# Nanobody designs against a Magnetospirillum DUF2478 protein

The target is a DUF2478 domain-containing protein from Magnetospirillum, possibly one domain of the full chain. All structures and binding effects described here are computed, and none is measured.

Target: MPAPSPAIAAVVYAPGQPVEALLRDFAAELAAAGVRLGGLLQRTVPGPDHCKCRMEVVELDSGRHLSISQDLGSGSSSCSLDPSALAEASGAVRRAVEARVELVMVNKYGKAEQSGGGLAAEMLQAMSEGVPLLTTVPAALVDDWRAFTGDAGALLAPEAAALRAWWQSGVG

Starting nanobody: QVQLQESGGGLVQAGGSLRLSCAASGSISSDYVSTWYRQAPGKQREWVATMLPRGPLLYASSVEGRFTLSRDNAKNTVYLQMNSLKPEDTAVYYCNLYNPRDSYWGQGTQVTVSS

Predicted structure:
């Protein structure tokens, strides 16, 4: 029998690769199969007239949407992050780990997490409590991700087949 | 400043092989990610393969087992060895080198695989 996959995995993506949809589609696939999921997936949505992009997180256990960007008013081409919504996102991840869901998904390991902020503490909690964790990591930050995880996780190609193979080989 | 030049494209029959080269005008530091993309006429650009600074090599499922990335640091060149080519591999192939500070693209090299 093949050995189980590592419980920690990161999908590695390069500039221009659409990993939001990949994780969203994978989460839907697992939920349809009855897997208990938790955590957050970020998505970029059309905003009101003043902000062409809005960033939301979707709580996987409840389906609740949280906006994490703010409308900066007429004429602005940029969005800003809402720190209070990010704190609510942290709580959602902590609850999922405490509930011992079968998989915690977190949108990404990015610059905030590289610096010890963002959702880094929640990812560490999932790892330390043995709850499987799936995230994405920009290819340029893979070395930092390896240091963060003690080189314990799997690095996955940004394709559905890689995510399915990781999950189907038995995570644990 | 780094400038990239792709070469090695051309016309080849199905089942054949080509080796693409991506030569950098300056030293490729150990922290650059090397990535190949391709774009067929009328289609969106498609990821092909990525070489992380300290591994692993990652390949799109459509090319895994047939394409191999490698690097020659003495020549500041990244290679994409393409074996068992199929008509579906016909595209312009682009090389990208990037790290958190910089991103460089080549101009592309045409690969045409005839049946």
């Amino acid at each position: 029998m093949p050995a189980p996959s590592p419980a920690i995995a990161a999908v590695v993506y390069a500039p221009g690769q659409p990993v939001e949809a990949l994780l969203r589609d994978f989460a839907a696939e697992l939920a349809a199969a009855g897997v208990r999921l938790g955590g957050l997936l970020q998505r970029t949505v059309p905003g009101p007239d003043h902000c062409k992009c809005r960033m939301e997180v979707v709580e996987l256990d409840s389906g609740r949407h949280l906006s994490i960007s703010q409308d900066l008013g007429s004429g602005s081409s940029s969005c800003s992050l809402d720190p209070s919504a990010l704190a609510e996102a942290s709580g959602a991840v902590r609850r999922a780990v405490e509930a011992r869901v079968e998989l915690v998904m977190v949108n990404k390991y990015g610059k905030a997490e590289q610096s010890g902020g963002g959702l880094a503490a929640e990812m560490l909690q999932a790892m330390s409590e043995g709850v499987p964790l799936l995230t994405t990591v920009p290819a340029a930050l893979v070395d930092d991700w390896r240091a963060f995880t003690g080189d314990a996780g799997a690095l996955l190609a940004p394709e559905a087949a890689a995510l399915r193979a990781w999950w189907q080989s038995g995570v644990g | 400043q780094v400038q990239l030049q792709e070469s090695g494209g051309g016309l080849v029959q199905a089942g054949g092989s080509l080796r693409l080269s991506c030569a950098a005008s300056g030293s490729i530091s150990s922290d650059y990610v090397s990535t190949w993309y391709r774009q067929a006429p009328g289609k969106q650009r498609e990821w092909v393969a990525t070489m992380l600074p300290r591994g692993p090599l990652l390949y799109a499922s459509s090319v895994e087992g047939r394409f191999t990335l490698s690097r020659d640091n003495a020549k500041n060149t990244v290679y994409l060895q393409m074996n068992s080519l199929k008509p579906e591999d016909t595209a312009v192939y682009y090389c990208n080198l990037y790290n958190p500070r910089d991103s460089y693209w080549g101009q592309g090299t045409q690969v045409t695989v005839s049946s």

Numbering runs sequentially along each chain, without an antibody numbering scheme. The target site spans three loops (Ala14 to Gln17, Ala139 to Leu141, Ala157 to Glu159), strand residues Val12 and Leu155, and helix residues Lys111, Val142, Asp143 and Arg146. Every mutation is in the binder and is made on the current lead, initially the starting nanobody.

## G55D

Gly55 in CDR2 hydrogen-bonds through its backbone to target Arg146. Aspartate here is predicted to diminish binding. No reliable pose emerges, perhaps because the loop needs a backbone shape that glycine adopts more easily.

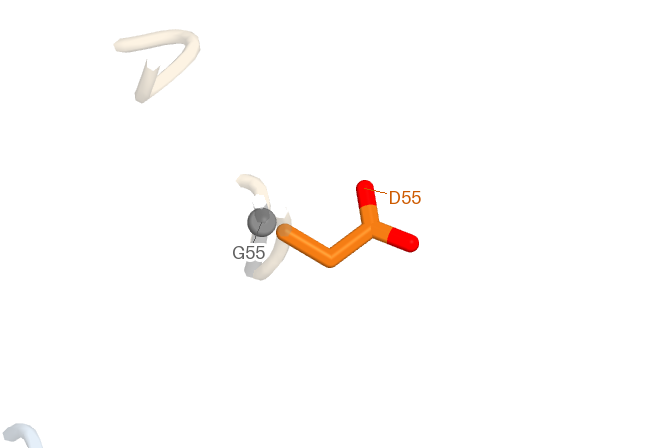
G55D, with no target residue near enough to draw; close-ups show old side chains in gray, new ones in orange and target residues in blue. Dashes in these pictures mark polar contacts in a single prediction; the discussion ignores those that don't recur across predictions.

## P56E

Pro56 in CDR2 rests against target Leu155. The glutamate design comes out ahead in the prediction and becomes the current lead. Glu56 forms a salt bridge with target Arg146, which probably outweighs the loss of Gly55's hydrogen bond to it. Binder Val33, Thr35 and Arg54 also gain packing against target Ala140, Ala14 and Asp143, respectively.

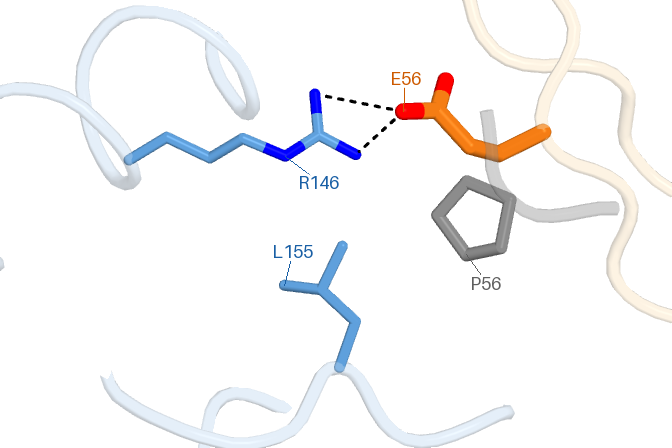
P56E with target Arg146 and Leu155.

## R54F + E56G

In CDR2, Arg54 pairs with target Asp143 and Glu56 with target Arg146. Replacing both is expected to reduce affinity sharply. The complex cannot be modelled with confidence, plausibly because neither salt bridge can form.

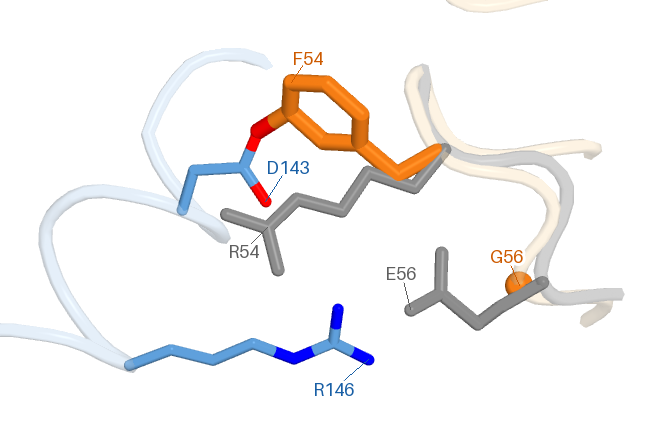
R54F + E56G with target Asp143 and Arg146.

## E56G

Here only Glu56, the partner of target Arg146, changes. The design falls far behind in the prediction, with no dependable pose. This mutation is thus damaging by itself, probably through the lost charge pair and a looser loop.

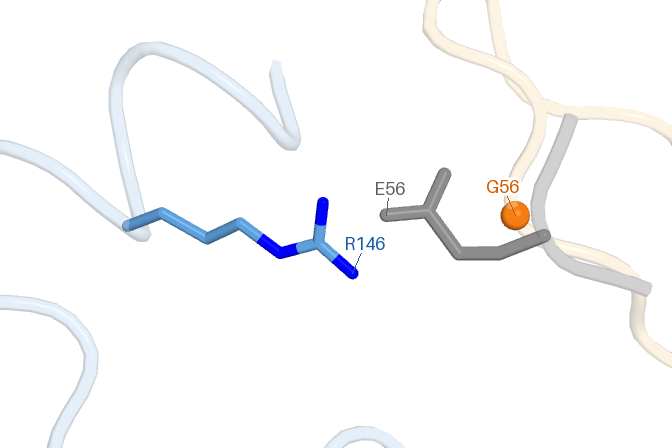
E56G with target Arg146.

## N96R

Asn96 in CDR3 grazes target Pro15. Arginine is predicted to diminish binding greatly. Its placement is uncertain, but a long, charged side chain may be hard to accommodate beside this nonpolar ring.

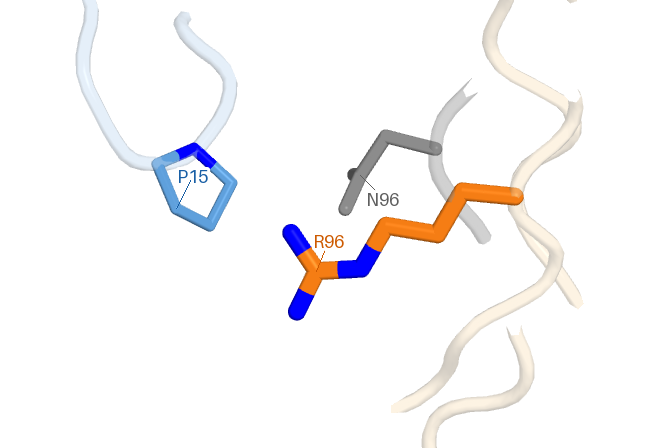
N96R with target Pro15.

## L52T

Leu52 in CDR2 lies against target Ala139 and Val142. Expected affinity drops with threonine. Thr52 keeps only Val142, while binder Thr35 and Tyr98 lose packing on target Ala14 and Ala140, respectively. The shorter, more polar residue seems to fill this hydrophobic patch less well.

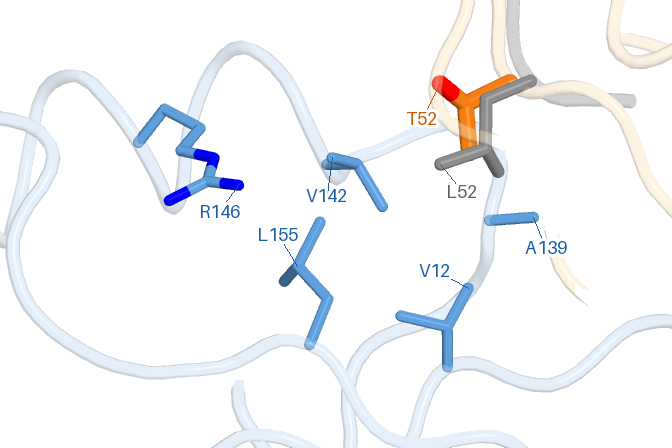
L52T with target Val12, Ala139, Val142, Arg146 and Leu155.

## Y59F + N99G

Tyr59 in CDR2 brushes target Ala157 and Glu159, and Asn99 in CDR3 brushes target Ala140. The pair comes out behind in the prediction. Those light contacts persist, but binder Val33 and Pro100 lose their packing on Ala140, and Thr35 on target Ala14. The effect appears indirect and cannot be assigned to either mutation.

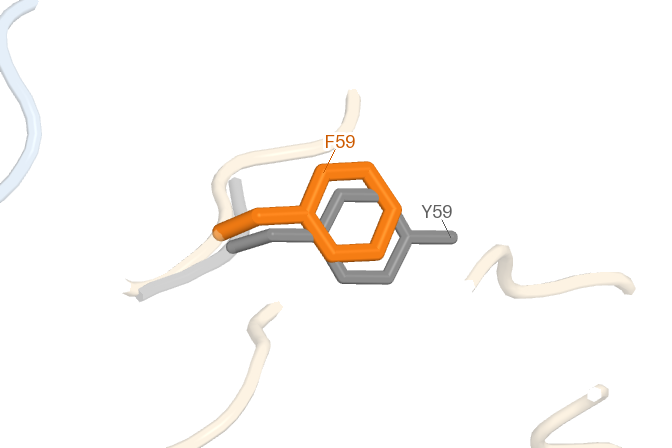
Y59F, with no target residue near enough to draw.

## V33D + P53L

Val33 in CDR1 packs against target Ala139 and Ala140, while Pro53 in CDR2 lightly touches Ala139 and target Asp143. A large loss of binding is predicted, and no trustworthy pose results. Burying a carboxylate against alanines could be costly, as could removing the proline's restraint on CDR2.

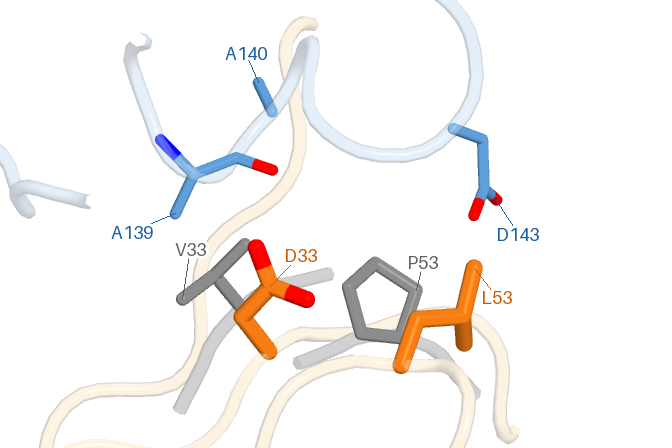
V33D + P53L with target Ala139, Ala140 and Asp143.

## R54N + Y98M

Arg54 bridges to target Asp143, and Tyr98 in CDR3 covers target Pro15, Ala139 and Ala140. Together the mutations are expected to reduce affinity substantially. The binding mode is unresolved; the missing salt bridge is a possible cause, though methionine may contribute.

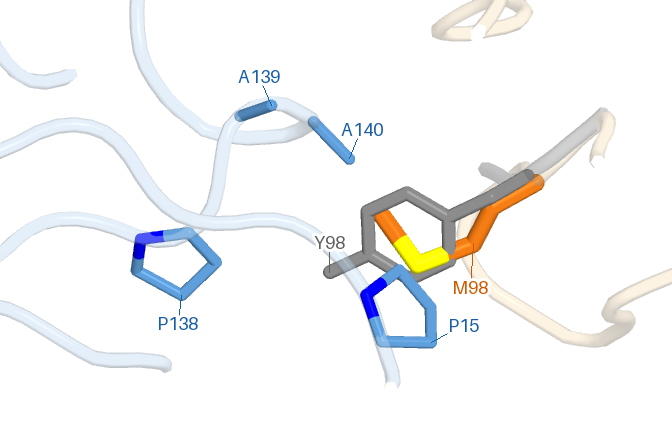
Y98M, laid onto the earlier design's pose, with target Pro15, Pro138, Ala139 and Ala140.

## L52S + E56V + Y98W

Leu52 contacts target Ala139 and Val142, Glu56 pairs with target Arg146, and Tyr98 meets target Pro15 and the alanines at 139 and 140. This design trails far behind in the prediction and has no convincing pose. The changes at 52 and 56 echo earlier losses, so tryptophan cannot be judged separately.

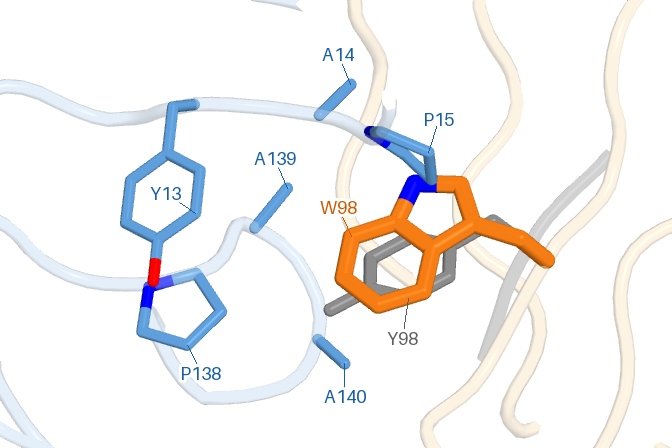
Y98W with target Tyr13 to Pro15 and Pro138 to Ala140.

## R101D + S103E

In CDR3, Arg101 has no stable target contact, and Ser103 just reaches target Pro15. These mutations are predicted to boost binding, and both carry forward. Glu103 packs against Pro15, while Asp101 has no steady partner in this model. The added packing or the more negative loop may help, but the two mutations are not tested separately.

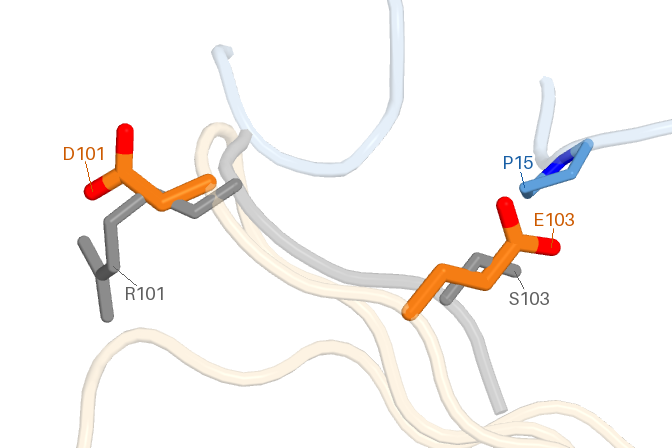
R101D + S103E with target Pro15.

## T50D + N96G + Y98E

Thr50 in CDR2 skims target Ala14, and Asn96 skims target Pro15. In the current lead, Tyr98 packs on target Ala14, Pro15, Ala139 and Ala140 and hydrogen-bonds to the backbone of target Tyr13, Ala139 and Ala140. Expected affinity falls steeply with the three mutations. No pose is well supported, perhaps because two new carboxylates would face a largely nonpolar surface.

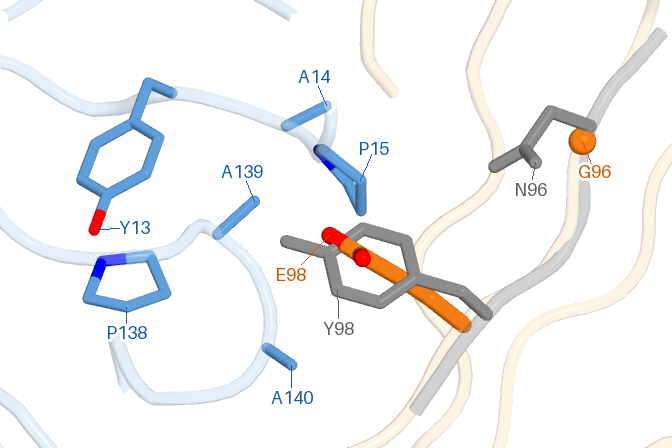
N96G and Y98E with target Tyr13 to Pro15 and Pro138 to Ala140.

## L52F + N96Y + Y98T

Leu52 sits on target Ala139 and Val142, Asn96 borders target Pro15, and Tyr98 links the target's Pro15 and Ala139 loops. The combination comes out far behind in the prediction.

Phe52 contacts target Val12, Val142 and Leu155, Tyr96 meets target Ala14 and Pro15, and Thr98 retains Ala139 and target Ala140. Binder Arg54 gains a salt bridge to target Asp151 but loses packing on target Asp143, and framework Tyr37 loses its hydrogen bond to Pro15. The new aromatic rings may push the binder into a poorer fit despite their added contacts.

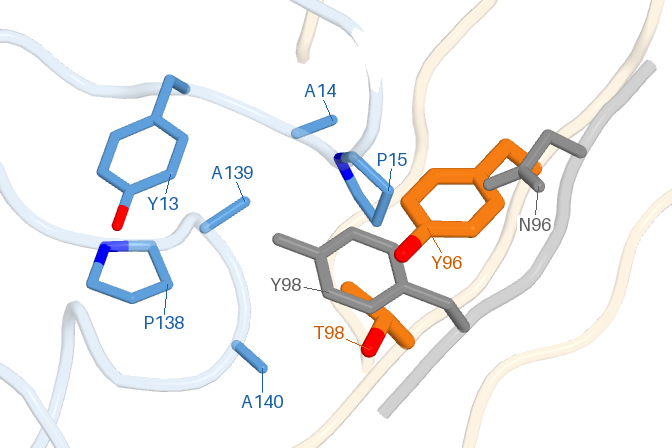
N96Y and Y98T with target Tyr13 to Pro15 and Pro138 to Ala140.

## V33A + E56R + L58I

Val33 touches target Ala139 and Ala140, Glu56 pairs with target Arg146, and Leu58 in CDR2 rests on target Val12. The mutations are predicted to diminish binding severely, leaving the pose undetermined. Repulsion between the new Arg56 and Arg146 is a likely contributor, although it is not isolated.

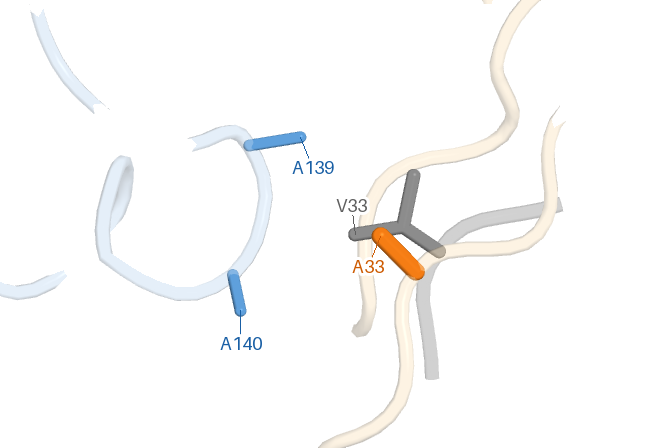
V33A with target Ala139 and Ala140.

## V33F + L52F + Y98S

Val33, Leu52 and Tyr98 all converge on target Ala139. This set is expected to reduce affinity greatly. The prediction offers no credible arrangement; two phenylalanines may crowd the surface, and serine cannot reproduce the tyrosine's packing.

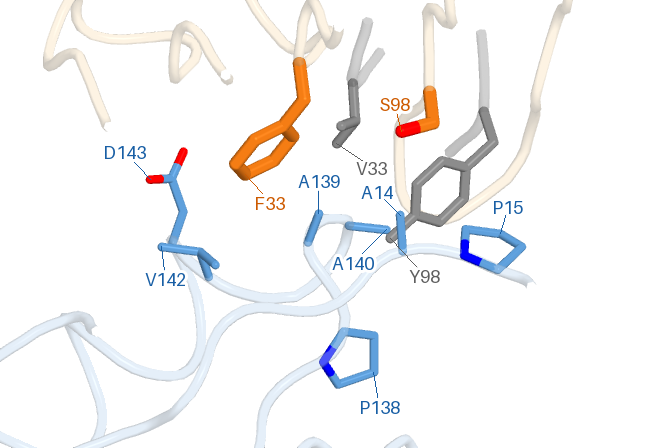
V33F and Y98S with target Ala14, Pro15, Pro138 to Ala140, Val142 and Asp143.

## V33A + L57T + Y98A

Val33 packs on target Ala139 and Ala140, Leu57 in CDR2 has no lasting contact, and Tyr98 bonds to the backbone of the target's Pro15 and Ala139 loops. The design is expected to enhance affinity and becomes the current lead.

Ala33 keeps Ala139, Ala98 touches Pro15, and Thr57 remains without a partner. Binder Pro53 now packs on Ala140 and Asn96 on Pro15, while Pro100 shifts from Ala140 to target Leu141. Binder Arg54 is no longer close to the like charge of target Arg146, though Ser61 loses one hydrogen bond to target Glu159. Smaller side chains may let neighbouring residues settle closer. No single mutation can take the credit, but Tyr98's hydrogen bonds are evidently dispensable here.

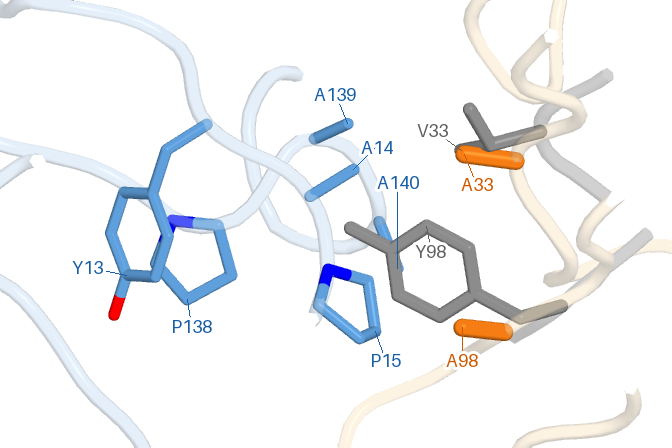
V33A and Y98A with target Tyr13 to Pro15 and Pro138 to Ala140.

## D31S

Asp31 in CDR1 makes glancing contact with target Ala140. Serine leaves predicted binding essentially unchanged and is not carried forward. The contact stays marginal, suggesting that this charge matters little.

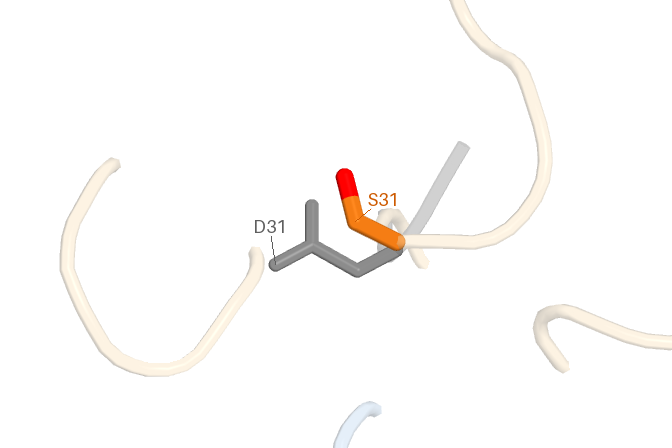
D31S, with no target residue near enough to draw.

## A33W + P100Q

Ala33 rests on target Ala139, and Pro100 in CDR3 on target Lys111 and Leu141. The pair lands far behind in the prediction. Trp33 spreads over target Pro15, Ala139 and Ala140, while Gln100 only grazes Ala140. Binder Thr35, Pro53 and Asn96 lose packing, and Arg54 again approaches target Arg146. Tryptophan may wedge the surfaces apart, though losing the proline could matter as much.

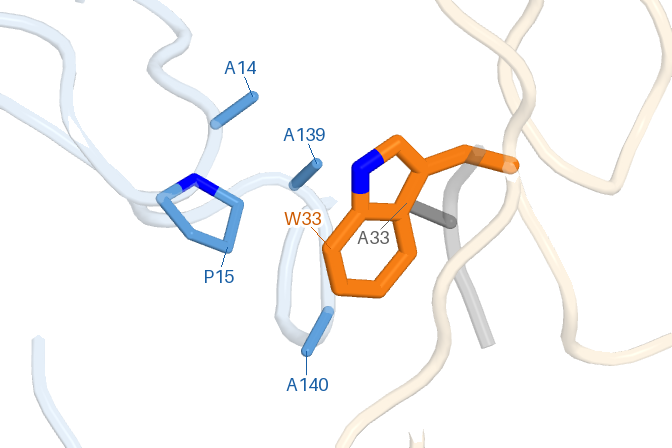
A33W with target Ala14, Pro15, Ala139 and Ala140.

## What the predictions favor

The best design carries V33A + P56E + L57T + Y98A + R101D + S103E. It has a confidently modelled interface and is predicted to bind far better than the starting nanobody.

Best design: QVQLQESGGGLVQAGGSLRLSCAASGSISSDYASTWYRQAPGKQREWVATMLPRGETLYASSVEGRFTLSRDNAKNTVYLQMNSLKPEDTAVYYCNLANPDDEYWGQGTQVTVSS

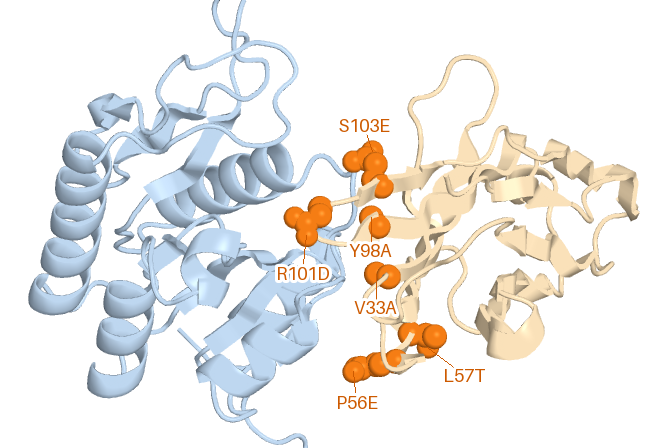
The final complex, with the target in pale blue, the binder in pale orange and side chains that differ from the start as orange spheres.

The predictions favor complementary charges in CDR2. Binder Glu56, facing target Arg146, has the clearest support from single mutations. Binder Arg54 pairs with target Asp143, and in the best design Asp101 also pairs with target Lys111.

Much of the remaining site suits compact nonpolar packing. Binder Leu52 covers target Ala139 and Val142, Leu58 meets target Val12, and Pro100 meets target Lys111 and Leu141. Alanines at binder positions 33 and 98 are favored together with Thr57, leaving target Pro15 enclosed by binder Asn96, Ala98, Glu103 and Trp105. In the framework, Tyr37 hydrogen-bonds to the backbone of target Ala14 and Pro15, Ser61 bonds to target Glu159, and Trp47 lies across target Gln17 and Ala157 to Glu159; none of these framework residues is varied.

The predictions argue against removing the binder's acid at 56, or placing aspartate at 55, threonine at 52 or arginine at 96. They also disfavor aromatic rings at 33 or 52, acids at 33, 50 or 98, and loss of Arg54, although that evidence comes only from combined mutations.